# A minibinder on the strands and loops of demethylmenaquinone methyltransferase

The binder covered a patch of β-strands, with neighbouring loops and helices, on demethylmenaquinone methyltransferase from Chloroflexota. This surface mixed hydrophobic side chains with charged groups and exposed backbone. All structures here were modelled, and every statement about binding is a prediction drawn from them, not a measurement.

Target: MSYLTGKERVQYIRTMFTRIARRYNLLNRLMTFGQDVRWRREAIRHLEIKPQSVVIDLGSGTGDIALEIIRKHPEVLVAAIDFTPEMIYVGKNRPGGDTMNWLITDAQYLPFANESVTSVISGFLLRNVPDIDRILAEHHRVLVMGGRAVSLDTTPPRNNMLRPILEFYLHWVIPFLGKLVAGEGEAYAYLSHSTEGFLSAETLAERFRQAGFTGVKFVRRMLGLVGIHWGEKKHHQITKTPS

Starting minibinder, 71 residues: SSEYFNKLPEEDRKEFIQGVARQAARKVVKNKGTESVEEVVEKYKGGLIRLIGEDHWPQFMEALKEELKKY

The two are predicted to dock like this:
């Protein structure tokens, strides 16, 4: 094993994260039968983006959602936010990665003023955070009145006739593909457990409501293994006296 | 207010502002002949000022001029 100098060390780490990101992209495509691209597009539609929109992609990773937003709405201000500098490095070097605004920061403490953005979206972030209510409170704080929040994330299998098939897929097929493609036994175990241990679609919708969002709705995809949630920030309505 | 944005390290603030300026410059060039530079900039102004604060508007304008020189 050789010790790397500063510049060589930086390049080695960046190359490693590039491989990790490519493996995760391949794994996601395999696990979702290529549908993850469609779900990202669907989630973006629920933002109802306008030319004056200011959009934050939380936990952007290498920027799949942010890149799709800019590709479709090139006039919109998009910030791609991730805590991991190496993921942002990879995203910056993707085709089109230089067309968006990257920021290294913690989604629990966003560096944006109250009511400063029109749209907040996250893909596969919320299942991995230690304090989902803190994250949702930050969503609500930074959104303008009328602003929208959207989450695309995994949901645990529902208790129906398909559950045994879905559990076989989660516990056997996904870990096998993870091992085959990524060579990471613990990573695939984490993915399965984080999916099963995450909030149901109904419970996550209630957490959105508790954070202050209104009109909260969701749809299930991939036979209930994936959910898209959205909600809106609205003023508390002043009750008018009937006359 | 720039209060929240200013908590970021100066290097990160500068890079973010430069990125927004780059995006704005591409829009100015794409819309040449249909919108003036001032018209494009005005579309960004309200949103950007809310996001990063008024204090950084001069820095954005300077970055925009720099980015436009690339075209």
């Amino acid at each position: 094993m050789s010790y790397l100098t500063g510049k060589e060390r930086v390049q080695y780490i960046r190359t490693m994260f590039t491989r990790i990101a490519r493996r995760y992209n391949l794994l996601n495509r395999l696990m979702t039968f290529g549908q993850d691209v469609r779900w990202r597009r669907e989630a973006i539609r629920h933002l109802e983006i306008k030319p004056q929109s200011v959009v934050i992609d939380l936990g952007s990773g290498t920027g799949d959602i942010a890149l799709e937003i800019i590709r479709k709405h090139p006039e919109v201000l998009v910030a791609a936010i991730d805590f991991t500098p190496e993921m942002i490095y990879v995203g910056k070097n993707r085709p089109g990665g230089d067309t968006m605004n990257w920021l290294i920061t913690d989604a629990q403490y966003l560096p944006f003023a109250n009511e400063s953005v029109t749209s907040v979206i996250s893909g596969f972030l919320l299942r991995n955070v230690p304090d989902i209510d803190r994250i949702l409170a930050e969503h609500h704080r930074v959104l303008v009145m009328g602003g929208r929040a959207v989450s695309l994330d995994t949901t645990p299998p529902r208790n129906n006739m398909l559950r045994p098939i879905l559990e076989f897929y989660l516990h056997w097929v996904i870990p096998f593909l993870g091992k085959l493609v990524a060579g990471e036994g613990e990573a695939y175990a984490y993915l399965s457990h984080s999916t099963e241990g995450f909030l149901s679609a109904e419970t996550l919708a209630e957490r959105f409501r508790q954070a202050g969002f209104t009109g909260v709705k969701f749809v299930r995809r991939m036979l209930g293994l994936v959910g898209i949630h959205w909600g809106e920030k609205k003023h508390h309505q002043i009750t008018k006296t009937p006359s | 207010s720039s209060e929240y944005f200013n908590k970021l390290p100066e290097e990160d603030r500068k890079e973010f502002i430069q990125g927004v300026a780059r995006q704005a410059a591409r829009k100015v060039v794409k819309n040449k002949g249909t919108e003036s530079v001032e018209e494009v900039v005005e579309k960004y102004k309200g949103g950007l000022i809310r996001l990063i604060g008024e204090d950084h508007w001069p820095q954005f304008m300077e970055a925009l001029k720099e980015e436009l020189k690339k075209y």

Each step mutated the baseline, meaning the best binder design so far, and was compared with it.

## The two helices and the N-terminal loop

Step 1 was V20L+G47Y. Binder Val20, in helix 1, lay against target Leu77 and made a backbone hydrogen bond to target Asn101, while Gly47 in helix 2 grazed target Val54 and Ser116. The variant was expected to be a stronger binder and became the baseline. Leu20 made little contact, but Tyr47 covered target Val54, Thr118 and Val144, and binder Lys43 and Tyr44 joined the interface. Broader contact along helix 2 may have helped.

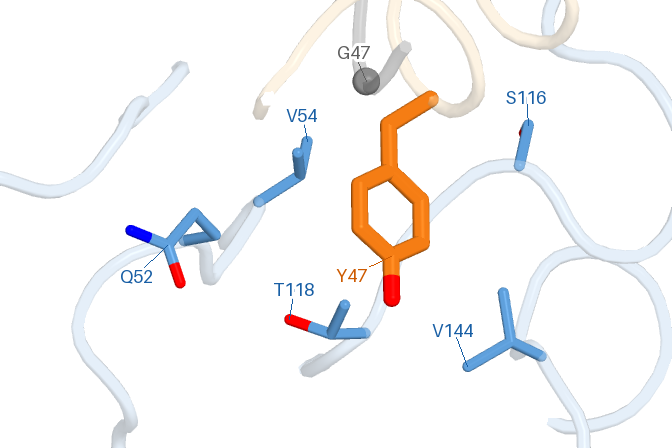
G47Y beside target Val54, Thr118 and Val144, with the old side chain gray, the new one orange and target residues blue. The close-ups each come from a single predicted structure, whose polar contacts are dashed; the text counts only contacts that most of the models share.

In step 2, F5Y+L51I, the binder's loop residue Phe5 had shared a backbone hydrogen bond with target Pro111, and Leu51 in helix 2 had leaned on target Phe112. A much weaker binder was expected. Ile51 kept its partner, but Tyr5 lost the hydrogen bond, perhaps loosening the loop.

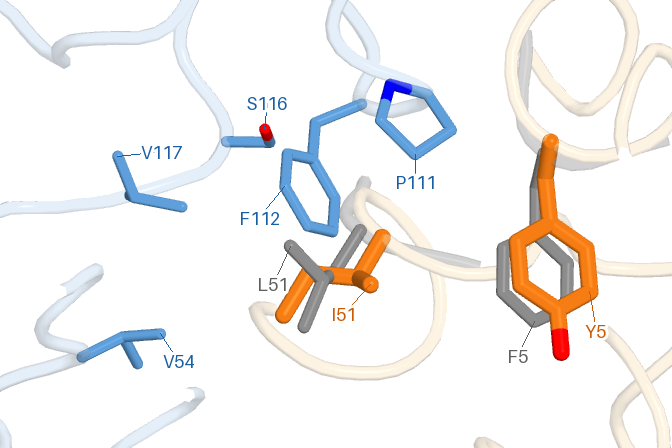
F5Y+L51I near target Val54, Pro111 and Phe112.

Step 3, F16M+R26I, altered helix 1, where Phe16 rested on target Ala79, Asn101, Leu103 and Phe112, and Arg26 hydrogen-bonded to the backbone of target Thr99. This design was expected to bind far more weakly. Met16 no longer reached target Ala79, and Ile26 had no side-chain donor for the bond. Either loss could have mattered.

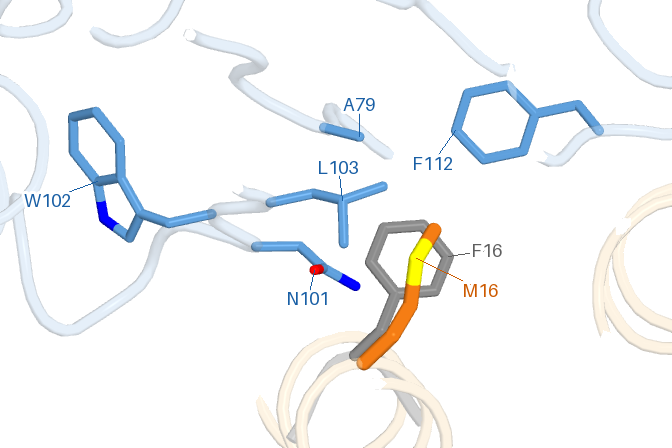
F16M among target Ala79, Asn101, Leu103 and Phe112.

Q23S+L51F followed in step 4. Gln23, in binder helix 1, had touched target Leu77 and bonded to the backbone of target Val78 and Thr99; binder Leu51 had met target Phe112. The prediction was for a much weaker binder. Phe51 added target Val54 and Val117, while Ser23 bonded to target Asn101 instead, probably being too short for glutamine's partners.

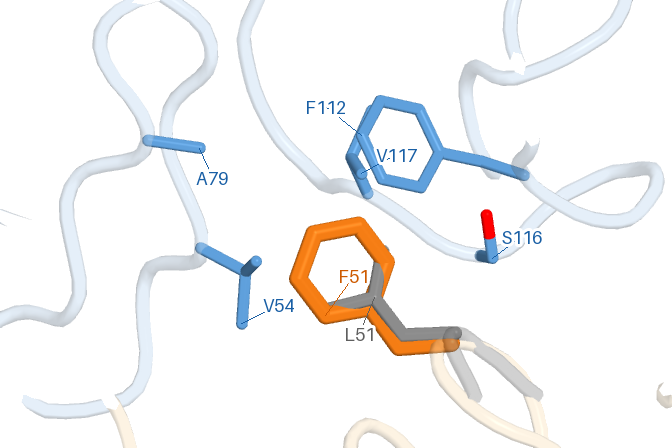
L51F beside target Val54, Phe112 and Val117.

Step 5 made K30R+Y47G. Lys30 in binder helix 1 had brushed target Pro74, and binder Tyr47 had covered target Val54, Thr118 and Val144. Expected to be a stronger binder, this variant became the baseline. Arg30 settled against target Pro74, binder Arg26 bonded to the backbone of target Asp98, and binder Leu51 regained target Val54. The restored glycine made scant contact, suggesting that the tyrosine had been dispensable.

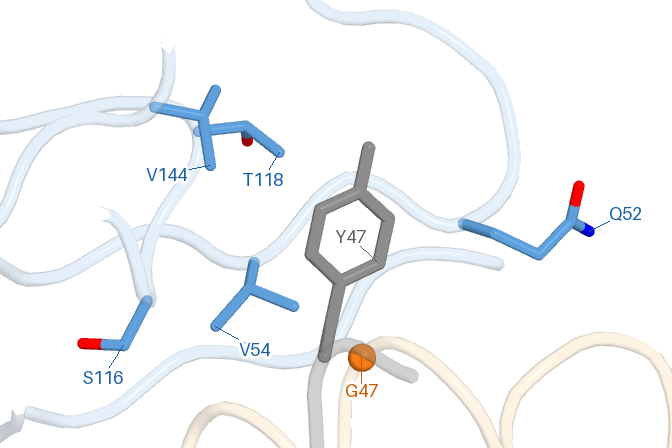
Y47G opposite target Val54, Thr118 and Val144.

## Exposed backbone and the hydrophobic patch

Step 6 combined Q23S+Y44Q. Binder Gln23 had bridged the backbone of target Val78 and Thr99, while Tyr44 in helix 2 had lain across target Gln52, Glu75 and Leu77. Binding was expected to weaken. Both smaller replacements only skimmed the surface, so lost reach was a plausible cause.

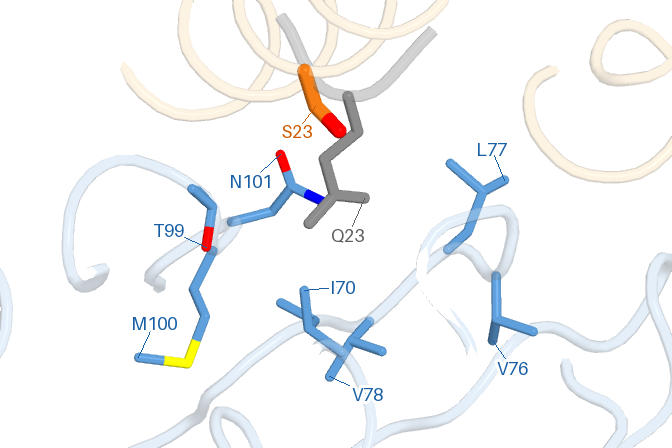
Q23S near target Val78, Thr99 and Asn101.

F16L+G47K, step 7, changed the binder ring seated on target Ala79, Asn101, Leu103 and Phe112, and the glycine near target Val54. The result was expected to be a weaker binder. Lys47 reached target Gln52, Val54 and Thr118, but Leu16 retained only target Asn101. Like methionine, leucine seemed unable to span the patch as a broad ring did.

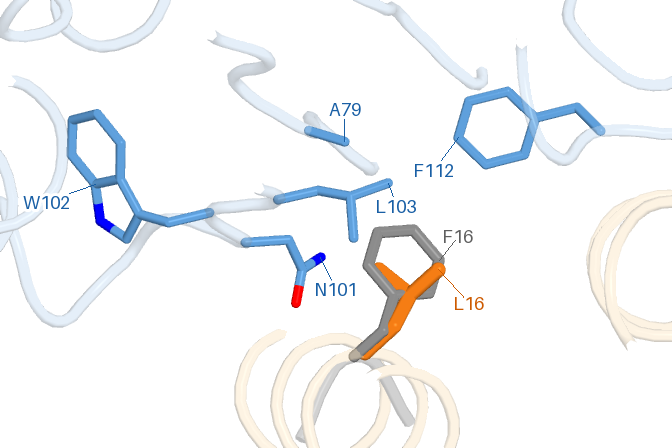
F16L facing target Ala79, Asn101, Leu103 and Phe112.

Step 8 introduced Y4I+L48F. Tyr4 in the binder's loop had spread over target Pro111, Phe112, Ala113 and Arg141, and Leu48 in helix 2 had pressed on target Leu77. Predicted binding fell sharply. Ile4 kept only target Pro111 and Phe112, and Phe48 hardly met target Leu77 despite its bulk. Shape apparently mattered beyond hydrophobicity.

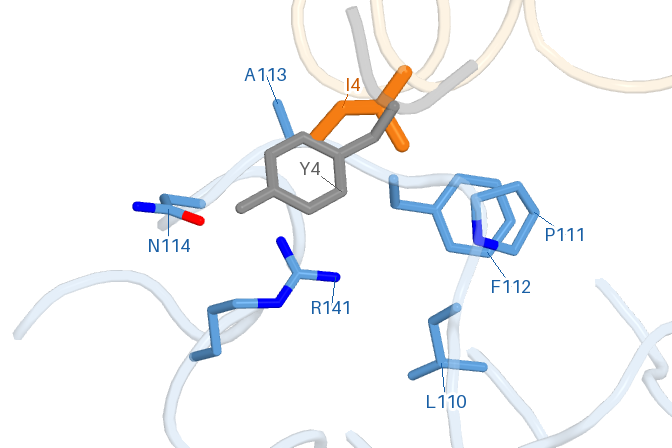
Y4I with target Pro111, Phe112, Ala113 and Arg141.

With F5G+L48Y, step 9 changed binder Phe5, backbone-bonded to target Pro111, and binder Leu48, against target Leu77. A far weaker binder was expected. Tyr48 kept its contact, but the binder shifted on the target and Gly5 lost the bond. Glycine's flexibility may have unsettled the loop: a side chain can matter even when the backbone makes the contact.

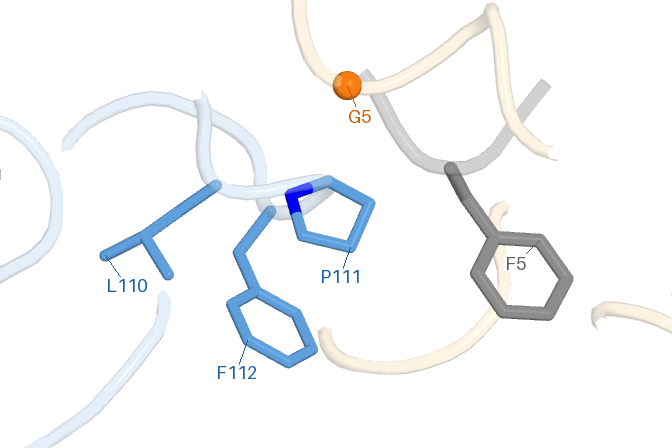
F5G near target Leu110, Pro111 and Phe112, with the old binder overlaid on the new pose.

Step 10 was G19T+L51V. Gly19 in binder helix 1 had grazed target Asn101, and binder Leu51 had spanned target Val54 and Phe112. This pair was expected to give a much weaker binder. Val51 lost target Val54, while Thr19 pressed on target Met100 and Asn101. Nearby hydrogen bonds disappeared, possibly through crowding.

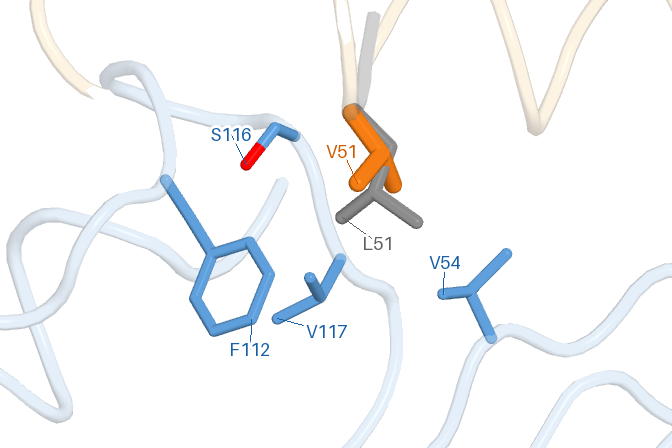
L51V beside target Val54 and Phe112.

In step 11, Y4D+Q23T replaced the binder tyrosine lying between target Pro111 and Arg141, and the glutamine bonded to target Val78 and Thr99. Expected binding was far weaker. Asp4 held only target Pro111, and Thr23 bonded to target Asn101 instead. Both side chains were probably too short for their predecessors' roles.

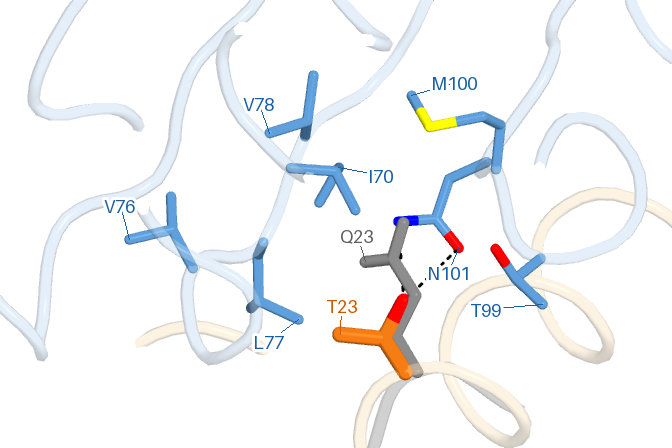
Q23T among target Leu77, Val78, Thr99 and Asn101.

Step 12 tried L8V+L20M. The binder's loop residue Leu8 had touched target Leu103 and Pro111, and its Leu20 had touched target Asn101. The variant was expected to bind about equally well, so the baseline stayed. Val8 lost target Leu103 while Met20 gained target Leu77 and Ala79, changes that may have cancelled.

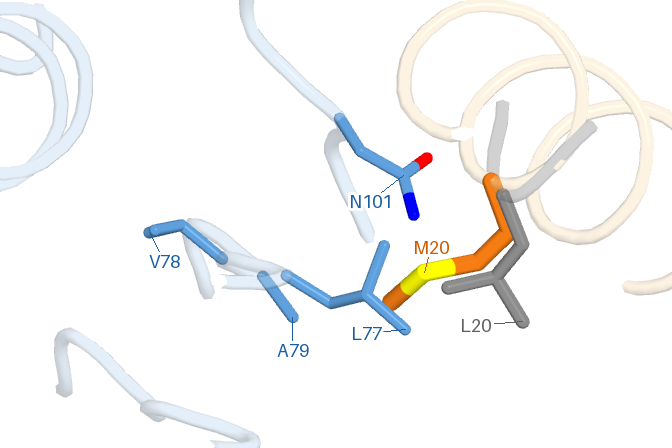
L20M over target Leu77, Ala79 and Asn101.

## The polar rim

Q23H+K27W came in step 13. Both binder residues had hydrogen-bonded to backbone, Gln23 at target Val78 and Thr99, and Lys27 at target Pro74 and Val76. The design was expected to be a much weaker binder. Trp27 lay on target Pro74 and Glu75, and His23 took over lysine's partners but abandoned glutamine's. The rings seemingly could not reproduce the polar network.

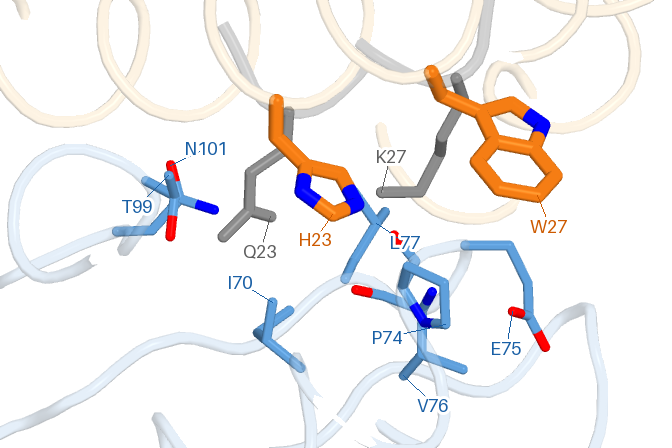
Q23H+K27W near target Pro74, Glu75, Val76 and Leu77.

Step 14, R22N+K43S, shortened Arg22 in binder helix 1, which had brushed target Asp98 and Met100, and Lys43 in helix 2, which had rested on target Gln52. A weaker binder was expected. Both replacements made only glancing contact, and binder Arg26 and Lys27 lost bonds to target backbone, suggesting a partly indirect effect.

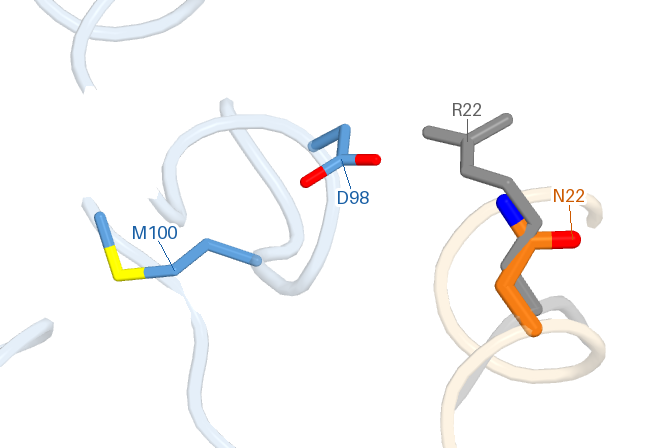
R22N beside target Asp98 and Met100.

For step 15, E15H+R50A, the old contacts were a salt bridge from Glu15 in binder helix 1 to target Lys92, and packing of Arg50 in helix 2 against target Ser116. Predicted binding was essentially unchanged, and the baseline stood. Ala50 still met the serine, while His15 lost the salt bridge. Such surface ion pairs compete with water and may contribute little.

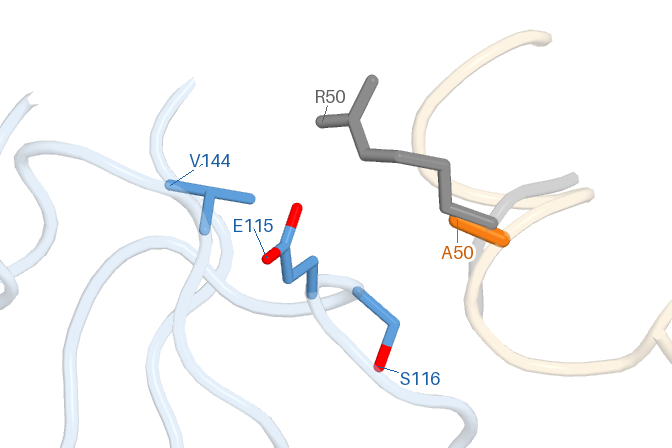
R50A near target Glu115, Ser116 and Val144.

## Around target Asn101 and Leu77

Step 16 made G19S+H56N. Binder Gly19 had skimmed target Asn101, and His56 in helix 3 had no lasting target contact. The variant was expected to be a comparable binder and was not kept. Ser19 hydrogen-bonded to target Asn101, but binder Phe16 lost its bond there and binder Gln23 changed partners, perhaps an even trade.

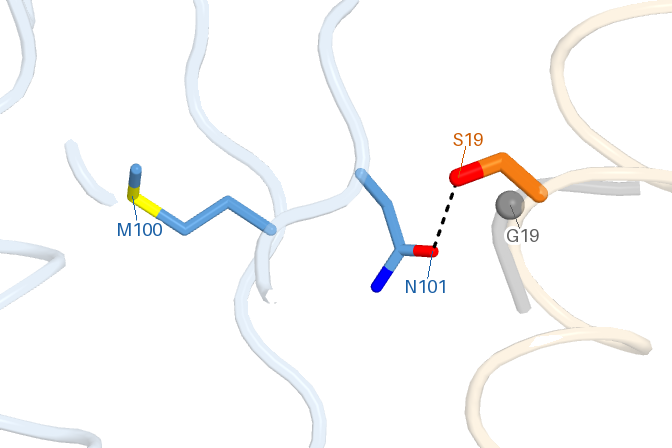
G19S next to target Met100 and Asn101.

In step 17, L20V+Y44E, binder Leu20 had met target Asn101, and binder Tyr44 had covered target Gln52, Glu75 and Leu77. Much weaker binding was expected. Val20 regained target Leu77, but Glu44 made no persistent contact. Losing the ring and placing negative charge near target Glu75 could both have hurt.

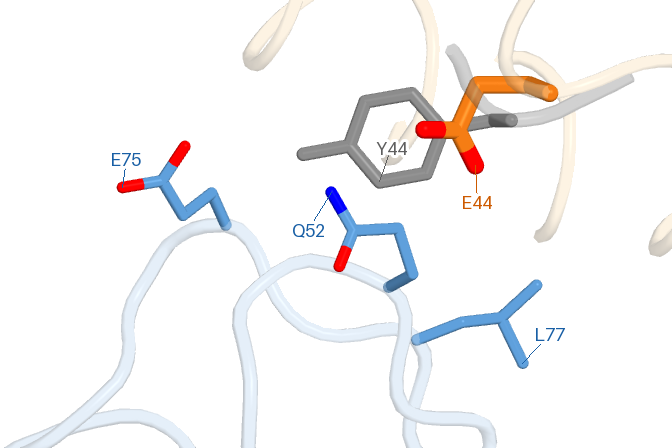
Y44E facing target Gln52, Glu75 and Leu77.

Step 18 was A24V+L48I. Ala24 in binder helix 1 had no regular target contact, and binder Leu48 had lain on target Leu77. This variant was expected to be a stronger binder and became the baseline. Ile48 kept that leucine contact, Val24 just reached it, and binder Gln23 returned to it, while binder Arg22 bonded to the backbone of target Asp98. A snugger fit around target Leu77 was plausible, though neither mutation was tested alone.

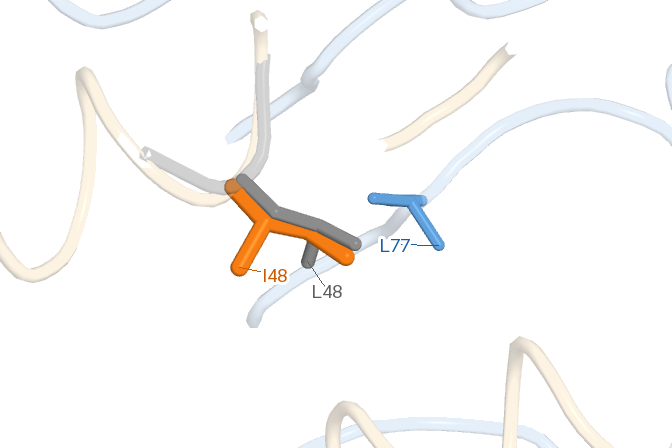
L48I against target Leu77.

## The whole interface

The best design came from step 18 and carried V20L+A24V+K30R+L48I. It was expected to be a much stronger binder than the start, and its interface was modelled with confidence.

Final sequence: SSEYFNKLPEEDRKEFIQGLARQVARKVVRNKGTESVEEVVEKYKGGIIRLIGEDHWPQFMEALKEELKKY

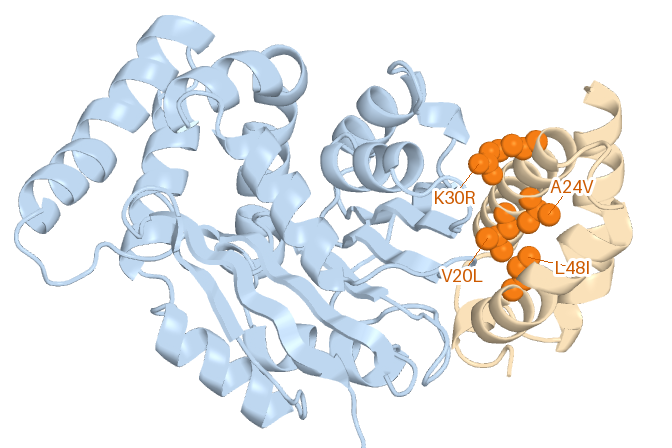
The final complex, with the target pale blue, the binder pale orange and side chains that differ from the start as orange spheres.

Because mutations came in pairs, preferences at single positions remained inferences. The predictions favored aromatic binder residues over broad patches: Tyr4 around target Pro111, Phe16 between target Ala79 and Phe112, and Tyr44 across target Glu75 and Leu77. They also favored binder Phe5 with its backbone bond intact, and aliphatic packing from binder Val24 and Ile48 near target Leu77 and from binder Leu51 on target Val54 and Phe112.

Along the rim, the predictions favored long polar binder side chains, especially Gln23, Arg26 and Lys27, supported by Arg22, Arg30 and Lys43. Binder positions 8, 15, 20, 50 and 56 appeared more tolerant, and position 19 accepted serine. The changes to avoid, by these predictions, were shrinking the aromatic anchors, replacing Gln23, putting rings at binder positions 27, 48 or 51, and placing acids at 4 or 44.